Target, bacterial 6-carboxy-5,6,7,8-tetrahydropterin synthase: MFFLTKEFTFDAAHNLTSYHGKCEKLHGHTYKLQITVAGEKNQEDMVVDFLQLKDIVKSEVLNLLDHAYINDVIPQPTAENIAEWIFKRLASKVGGSYYELYEVAVWETPTNFVRYRERDVW

Starting nanobody: EVQLVESGGGLVQPGRSLTLSCAASGFDIIKWTNGWYRQAPGKQRELVAAIRIRRTQYADSVKGRFTISRDNAKNSIYLQMNSLRPEDTALYYCAAKLNGGDEVYWGQGTQVTVSS

The predicted pose of the binder on its target:
């Protein structure tokens, strides 16, 4: 089984409505996004066409999040909630006979990241 | 129109086997999560097994006895039920949902009855 990863970046702003009842100030980040698919080689000895994967992620995710106020798209946009939202949005678009979406990873900073995978098959 | 049609249920003796089939139409099962649920009288509907391309999930009560599979060319999902027990008696439903989606599509169900 192969795991293939495509990396993206986007710039966005957000504020958290607060864990303790206070709003954070508006913050901007350059996020790193990694999309991992898992599968087997097709008849052309490829798991996925990286150009096709790129186009899907751009149209479904980056067009909404890049240069955006994330709160308008994702309520309470913690790195965890961003990763989960991206996964759920891509899950029906990324996949085929030989591969499926496996993991979304989101770096909020160069050193802090979240990985989201589905716990169960269902 | 999404449709799921189950077949293969019936009355069987304990320890015997049955194969349930689910013919899917209106969608391609490959990009979907497919599963079998069951509902015994007086109980909540429960997941029995689920399948994606290379991943399966089973309820603990059926692990090692039941096997989910699918045939992409026939757009069909199967449940092989071995070593059947009276507690496996239930109405069995084929289920499908789009990967990442929340809406579940159900078949009408097929009755499995396990008794002497």
């Amino acid at each position: 089984m192969f795991f293939l990863t495509k990396e993206f970046t986007f710039d966005a702003a957000h504020n958290l409505t607060s864990y303790h009842g206070k709003c954070e100030k508006l913050h901007g980040h350059t996020y790193k996004l990694q999309i991992t698919v898992a599968g087997e080689k097709n008849q052309e000895d490829m798991v996925v066409d990286f150009l096709q994967l790129k186009d899907i992620v751009k149209s479904e995710v980056l067009n909404l999040l890049d240069h955006a106020y994330i709160n308008d798209v994702i309520p309470q946009p913690t790195a965890e909630n961003i990763a989960e939202w991206i996964f759920k949005r891509l899950a029906s678009k990324v996949g085929g006979s030989y591969y499926e979406l496996y993991e979304v990873a989101v770096w909020e900073t160069p050193t802090n990241f979240v990985r989201y995978r589905e716990r169960d098959v269902w | 129109e999404v449709q799921l049609v189950e077949s293969g249920g019936g009355l069987v003796q304990p320890g015997r086997s049955l194969t349930l089939s689910c013919a899917a139409s209106g969608f391609d099962i490959i990009k979907w999560t497919n599963g079998w649920y069951r509902q015994a009288p007086g109980k909540q509907r429960e997941l029995v097994a689920a399948i994606r391309i290379r991943r399966t999930q089973y309820a603990d009560s059926v692990k090692g006895r039941f096997t989910i599979s699918r045939d992409n060319a026939k757009n069909s999902i199967y449940l092989q039920m071995n070593s059947l027990r009276p507690e496996d008696t239930a109405l069995y439903y084929c289920a499908a949902k789009l990967n990442g989606g929340d809406e579940v599509y159900w078949g009408q169900g097929t009755q499995v009855t396990v008794s002497s």

The site combines the target's C-terminal tail (Glu118 to Trp122), the stretch from Lys88 to Glu100, and a patch formed by Met1 and Ala38 to Glu40. Residues are numbered sequentially along each chain, without an antibody scheme. Every structure and outcome here is predicted, and none rests on a binding measurement. Each variant is made from, and compared with, the best design so far, called the baseline.

What do I30Y, R52Q and G100Q do together?

Prediction: The variant ranks worse. It cannot be placed reliably on the target, so its contacts are unknown. In the baseline, binder Ile30 lies against target Gly96 and Ser97, and binder Arg52 forms a salt bridge with target Glu118. Losing that charge may matter, but the three effects cannot be separated.

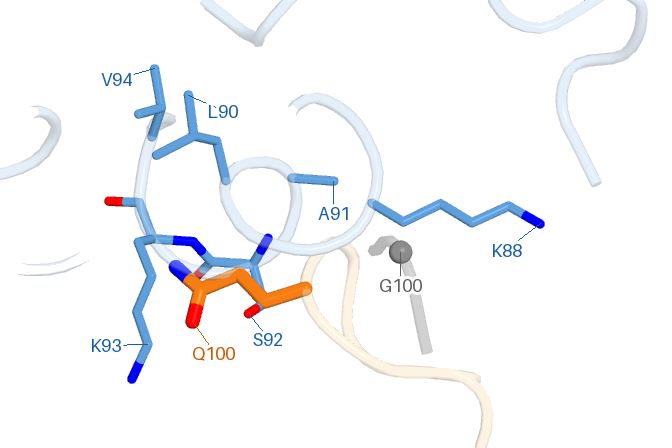
G100Q, laid onto the baseline pose near target Lys88 and Ala91, with the old residue gray, the new one orange and the target blue. Throughout, dashed lines are the polar contacts of just the one model drawn; the text goes by what most predictions agree on, which may be fewer bonds.

How does V104I in CDR3 fare?

Prediction: The ranking is essentially unchanged, and the baseline stays. Valine and isoleucine both rest against target Trp122, and the extra carbon appears to add nothing.

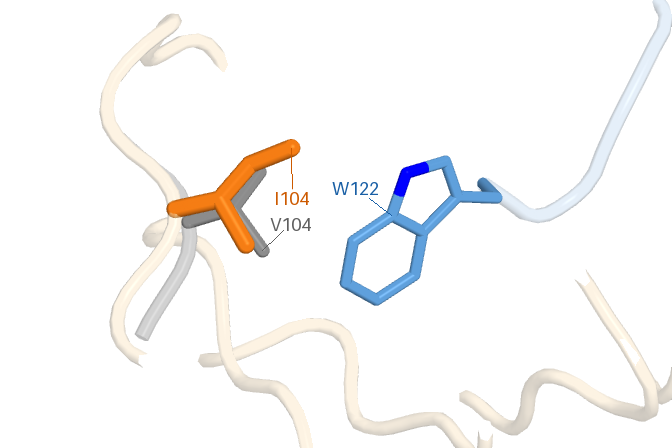
V104I beside target Trp122.

What follows from T33M in CDR1?

Prediction: This is a poorer predicted binder. The original threonine sits against target Val121 and Trp122. The variant has no dependable model, but methionine may be too long for that space.

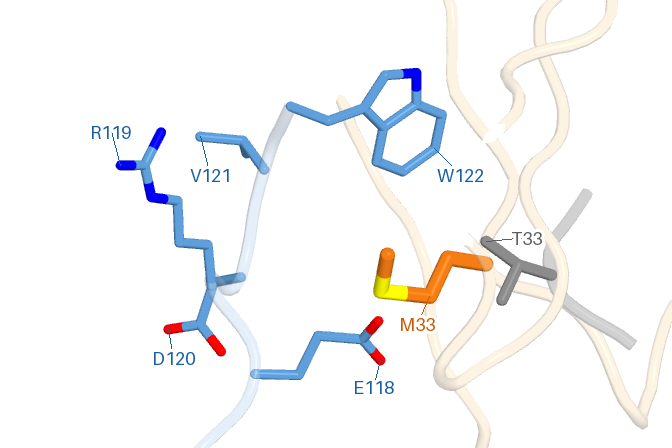
T33M with target residues Glu118 to Trp122.

Does A96V in CDR3 make a difference?

Prediction: It ranks about level with the baseline and is not kept. Either side chain only grazes target Trp122, and binder Gln57 loses its contact with target Asp120 at no evident cost.

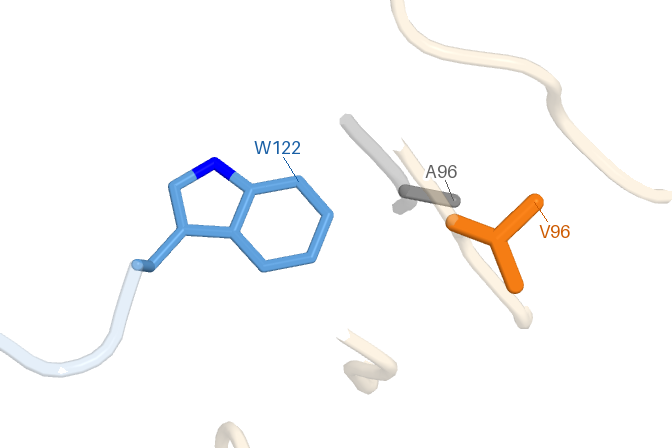
A96V near target Trp122.

What is the effect of Q57E in CDR2?

Prediction: The modelled interface deteriorates, leaving the binder's position uncertain. Glutamine hydrogen-bonds to the backbone of target Val121 and Trp122. Glutamate has a similar shape but lacks the amide's donor group, and its charge may be repelled by target Asp120.

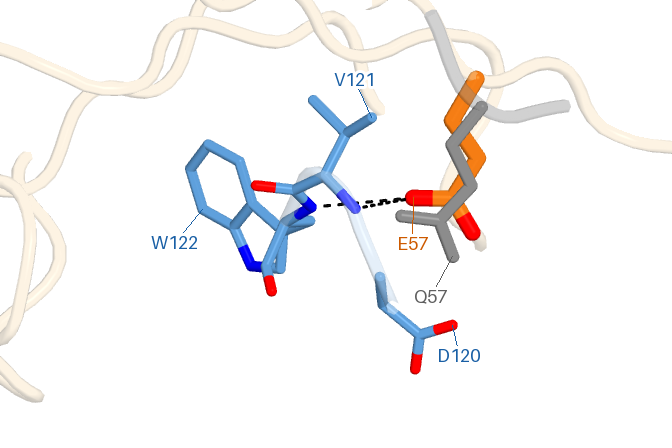
Q57E with target Asp120, Val121 and Trp122.

How does R52I in CDR2 compare?

Prediction: It ranks worse, with no clear binding mode. Besides pairing with target Glu118, arginine touches target Val121 and hydrogen-bonds to its backbone. An isoleucine side chain can supply neither polar interaction, which probably explains the drop.

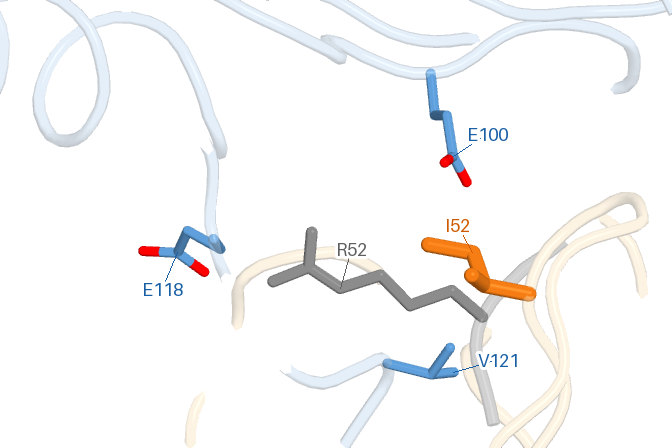
R52I with target Glu100, Glu118 and Val121.

And R52F at the same position?

Prediction: Phenylalanine also gives a poorer predicted binder that cannot be placed with confidence. Neither a branched nor an aromatic hydrophobe stands in for arginine, suggesting that charge and hydrogen bonding are what count here.

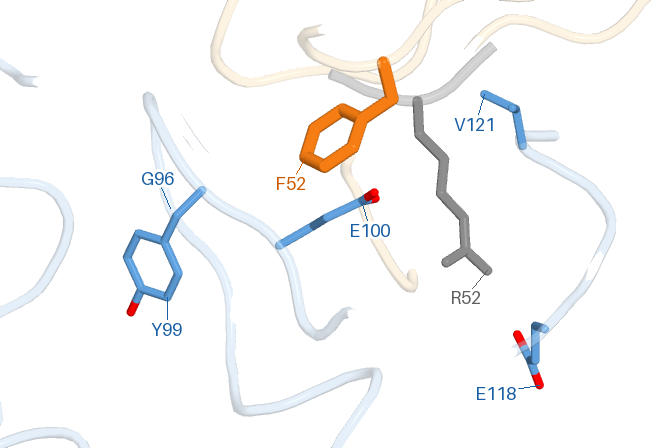
R52F with target Tyr99, Glu100, Glu118 and Val121.

What happens with R54L in CDR2?

Prediction: The modelled interface improves, and this variant becomes the baseline. Arginine contacts target Met1 and forms a salt bridge with target Glu40, whereas leucine settles against target Ala38 and Glu100. A compact nonpolar side chain may suit this patch better, since a salt bridge does not always repay the cost of stripping water from its charges.

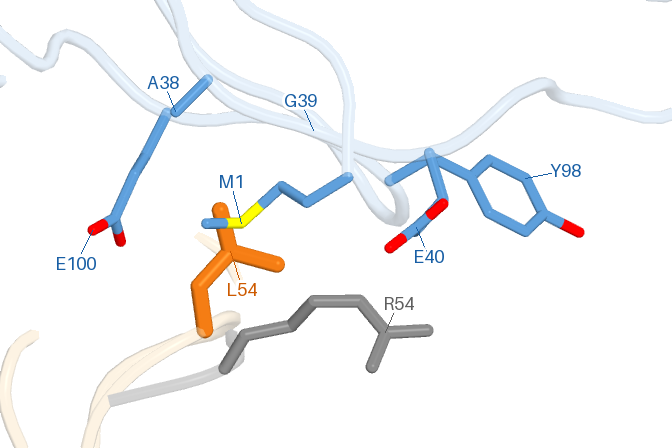
R54L among target Met1, Ala38, Glu40 and Glu100.

Where does N34M in CDR1 rank?

Prediction: It ranks better and joins R54L in the baseline. Both residues make only marginal contact with target Trp122, so the contacts do not explain the gain. This position usually faces a nanobody's core, where methionine might support the loop better.

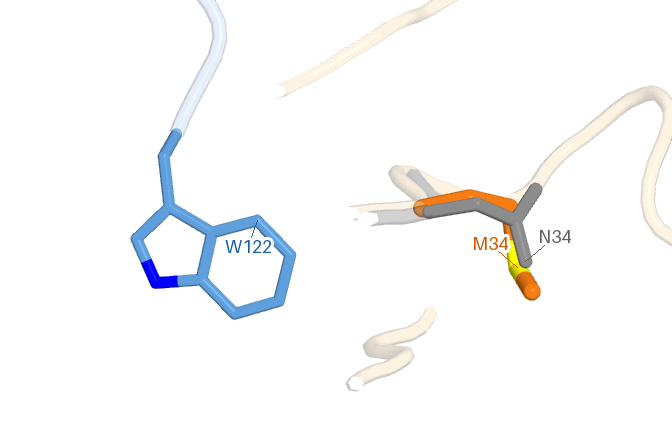
N34M near target Trp122.

What comes of combining K31R, I53A and R55S?

Prediction: The result is a better predicted binder, and all three mutations are carried forward. In CDR1, Lys31 hydrogen-bonds to the backbone of target Lys93 and touches Gly95. Arginine extends along target Ser92 to Gly95, bonding to the backbone at both ends.

In CDR2, Ile53 leans on target Ser97 and Glu100, while Arg55 in this baseline reaches target Arg119 and Val121. After the change, binder Ala53, Leu54 and Ser55 all make backbone hydrogen bonds to target Glu100, and the serine hydroxyl joins in. Smaller side chains may let the loop close around that carboxylate, though no single mutation can be credited.

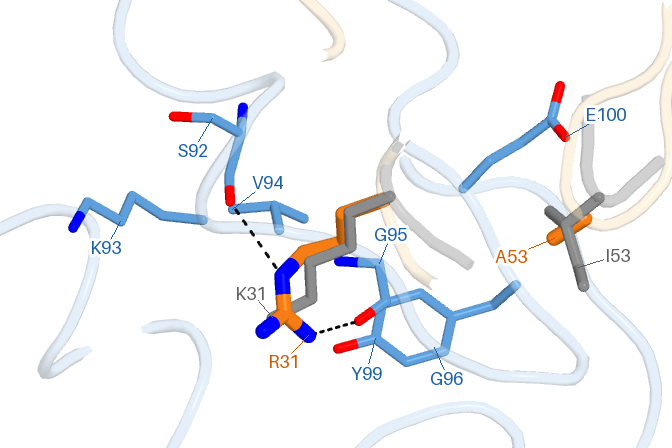
K31R and I53A with target Ser92 to Gly96, Tyr99 and Glu100.

How does the design respond to K97Q in CDR3?

Prediction: The variant ranks worse. Glutamine keeps lysine's contact with target Trp122 and adds a hydrogen bond to it. However, binder Tyr37 loses its own bond to that tryptophan, binder Val104 loses contact with it, and binder Ser55 loses its backbone bond to target Glu100. The new bond seems not to make up for these losses.

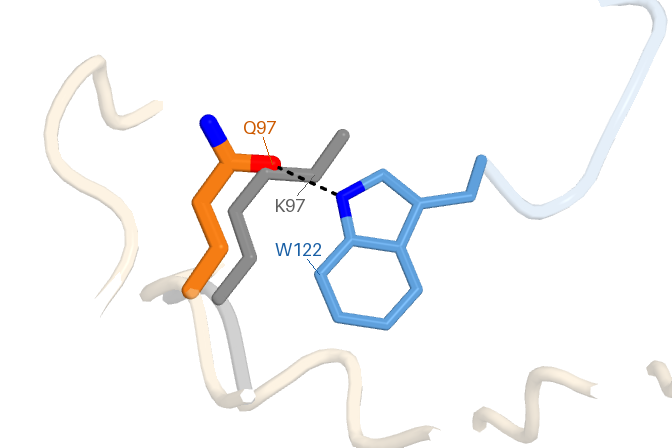
K97Q beside target Trp122.

What does V104W do in CDR3?

Prediction: The modelled interface deteriorates sharply. Valine fits against target Trp122, but the much larger tryptophan only skims the tail. Binder Thr33 and Ala50 lose target Val121, and the hydrogen bond from binder Tyr37 disappears. Despite gains elsewhere, including a salt bridge from binder Lys97 to target Glu118, the bulk appears to unseat the tail.

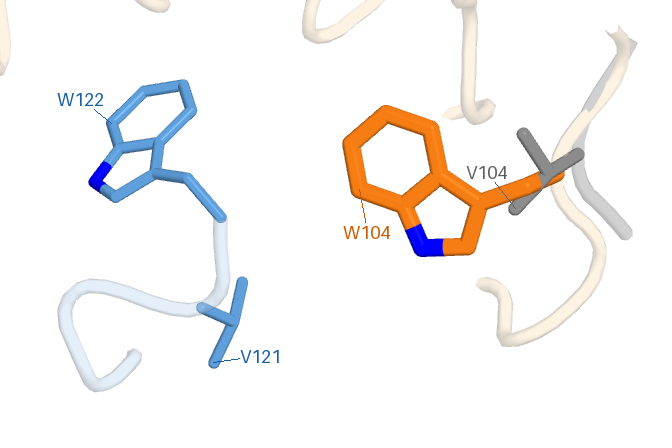
V104W with target Val121 and Trp122.

How do G35K, L54F and S55T fare as a set?

Prediction: They make a far poorer predicted binder. Binder Phe54 meets target Gly39, Tyr98 and Tyr99, and binder Thr55 keeps a side-chain bond to target Glu100, but both positions lose their backbone bonds to it. Binder Lys35, like the glycine, hardly contacts the tail, yet its neighbours Thr33 and Tyr37 let go of target Trp122. Lysine may crowd that pocket, although its role is not isolated.

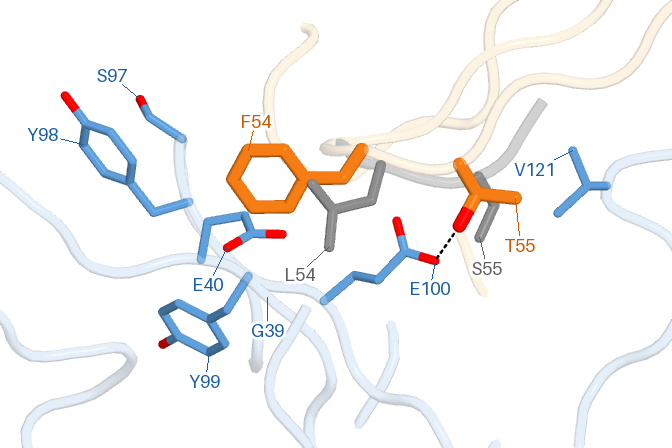
L54F and S55T with target Gly39, Tyr98, Tyr99, Glu100 and Val121.

What about L54G alone?

Prediction: This variant ranks worse. Glycine retains the backbone bond to target Glu100 but gives up leucine's current contacts with target Met1, Gly39 and Tyr98. Binder Ser55 also loses its backbone bond, so leucine may both cover the patch and steady the loop.

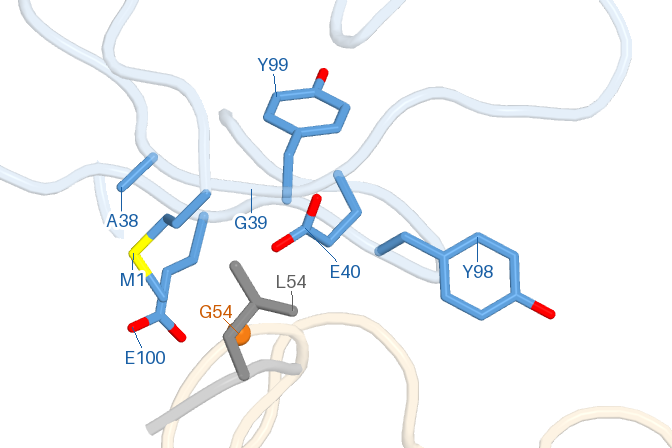
L54G among target Met1, Gly39, Tyr98 and Glu100.

What is the joint effect of T33G, M34L and G100V?

Prediction: The design ranks far worse, and no trustworthy complex emerges. Glycine at binder position 33 removes a side chain that meets target Val121 and Trp122, while binder Met34 and Gly100 have little target contact to lose. Lost packing or altered loop shapes could be responsible.

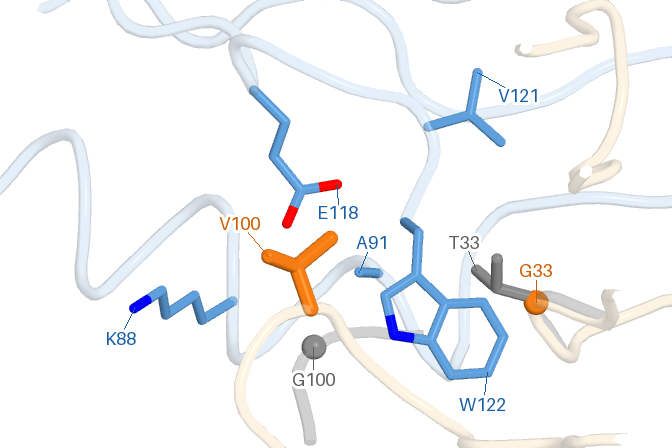
G100V and T33G, laid onto the baseline pose, with target Lys88, Ala91, Val121 and Trp122.

How does A96W in CDR3 turn out?

Prediction: It is a much poorer predicted binder, with an unresolved binding position. Alanine only brushes target Trp122, and valine is tolerated in the starting design. Tryptophan may simply be too large, distorting the binder near the pocket.

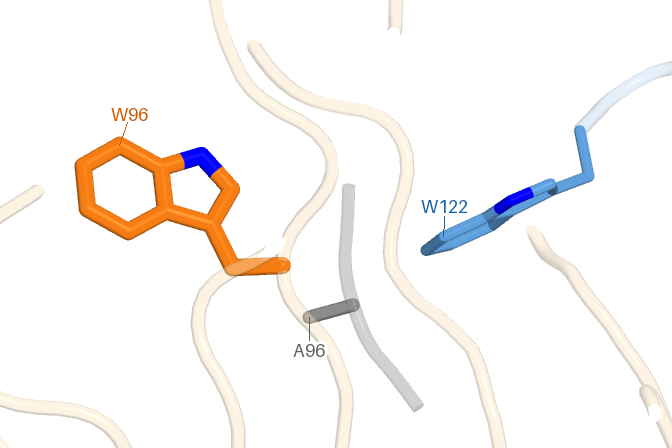
A96W near target Trp122.

The best design overall carries K31R, N34M, I53A, R54L and R55S. It ranks far better than the start, and its interface is predicted with confidence.

Final nanobody: EVQLVESGGGLVQPGRSLTLSCAASGFDIIRWTMGWYRQAPGKQRELVAAIRALSTQYADSVKGRFTISRDNAKNSIYLQMNSLRPEDTALYYCAAKLNGGDEVYWGQGTQVTVSS

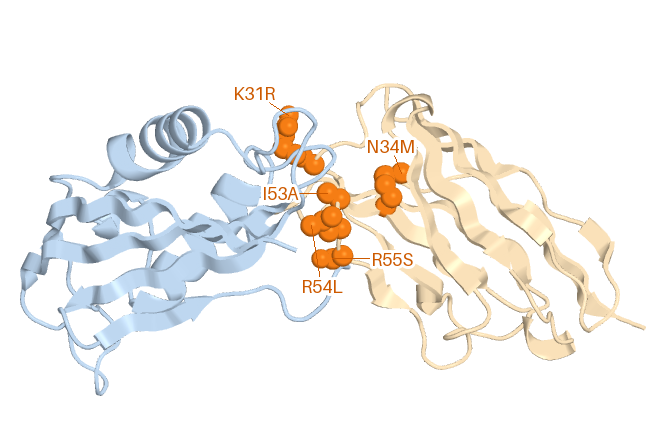
The whole final complex, with the target pale blue, the binder pale orange and the side chains that differ from the start as orange spheres.

The predictions favor a binder that cradles target Trp122 among Thr33, Tyr37, Leu47, Ala50, Ala95, Lys97 and Val104, with a hydrogen bond from the tyrosine. They prefer glutamine at binder position 57 to bond with the tail's backbone, and arginine at 52, which in the final model pairs with target Glu100 and Glu118. Leucine suits binder position 54, and methionine suits 34, probably indirectly. As a group, small residues at binder positions 53 and 55 and arginine at 31 are favored, engaging target Glu100 and the backbone of the target's Ser92 to Gly95 loop.

On the binder, the predictions argue against tryptophan at 96 or 104, methionine at 33, hydrophobic replacements at 52, glycine at 54, glutamate at 57 and glutamine at 97. A new contact is not expected to help if it loosens the fit around the target's terminal tryptophan.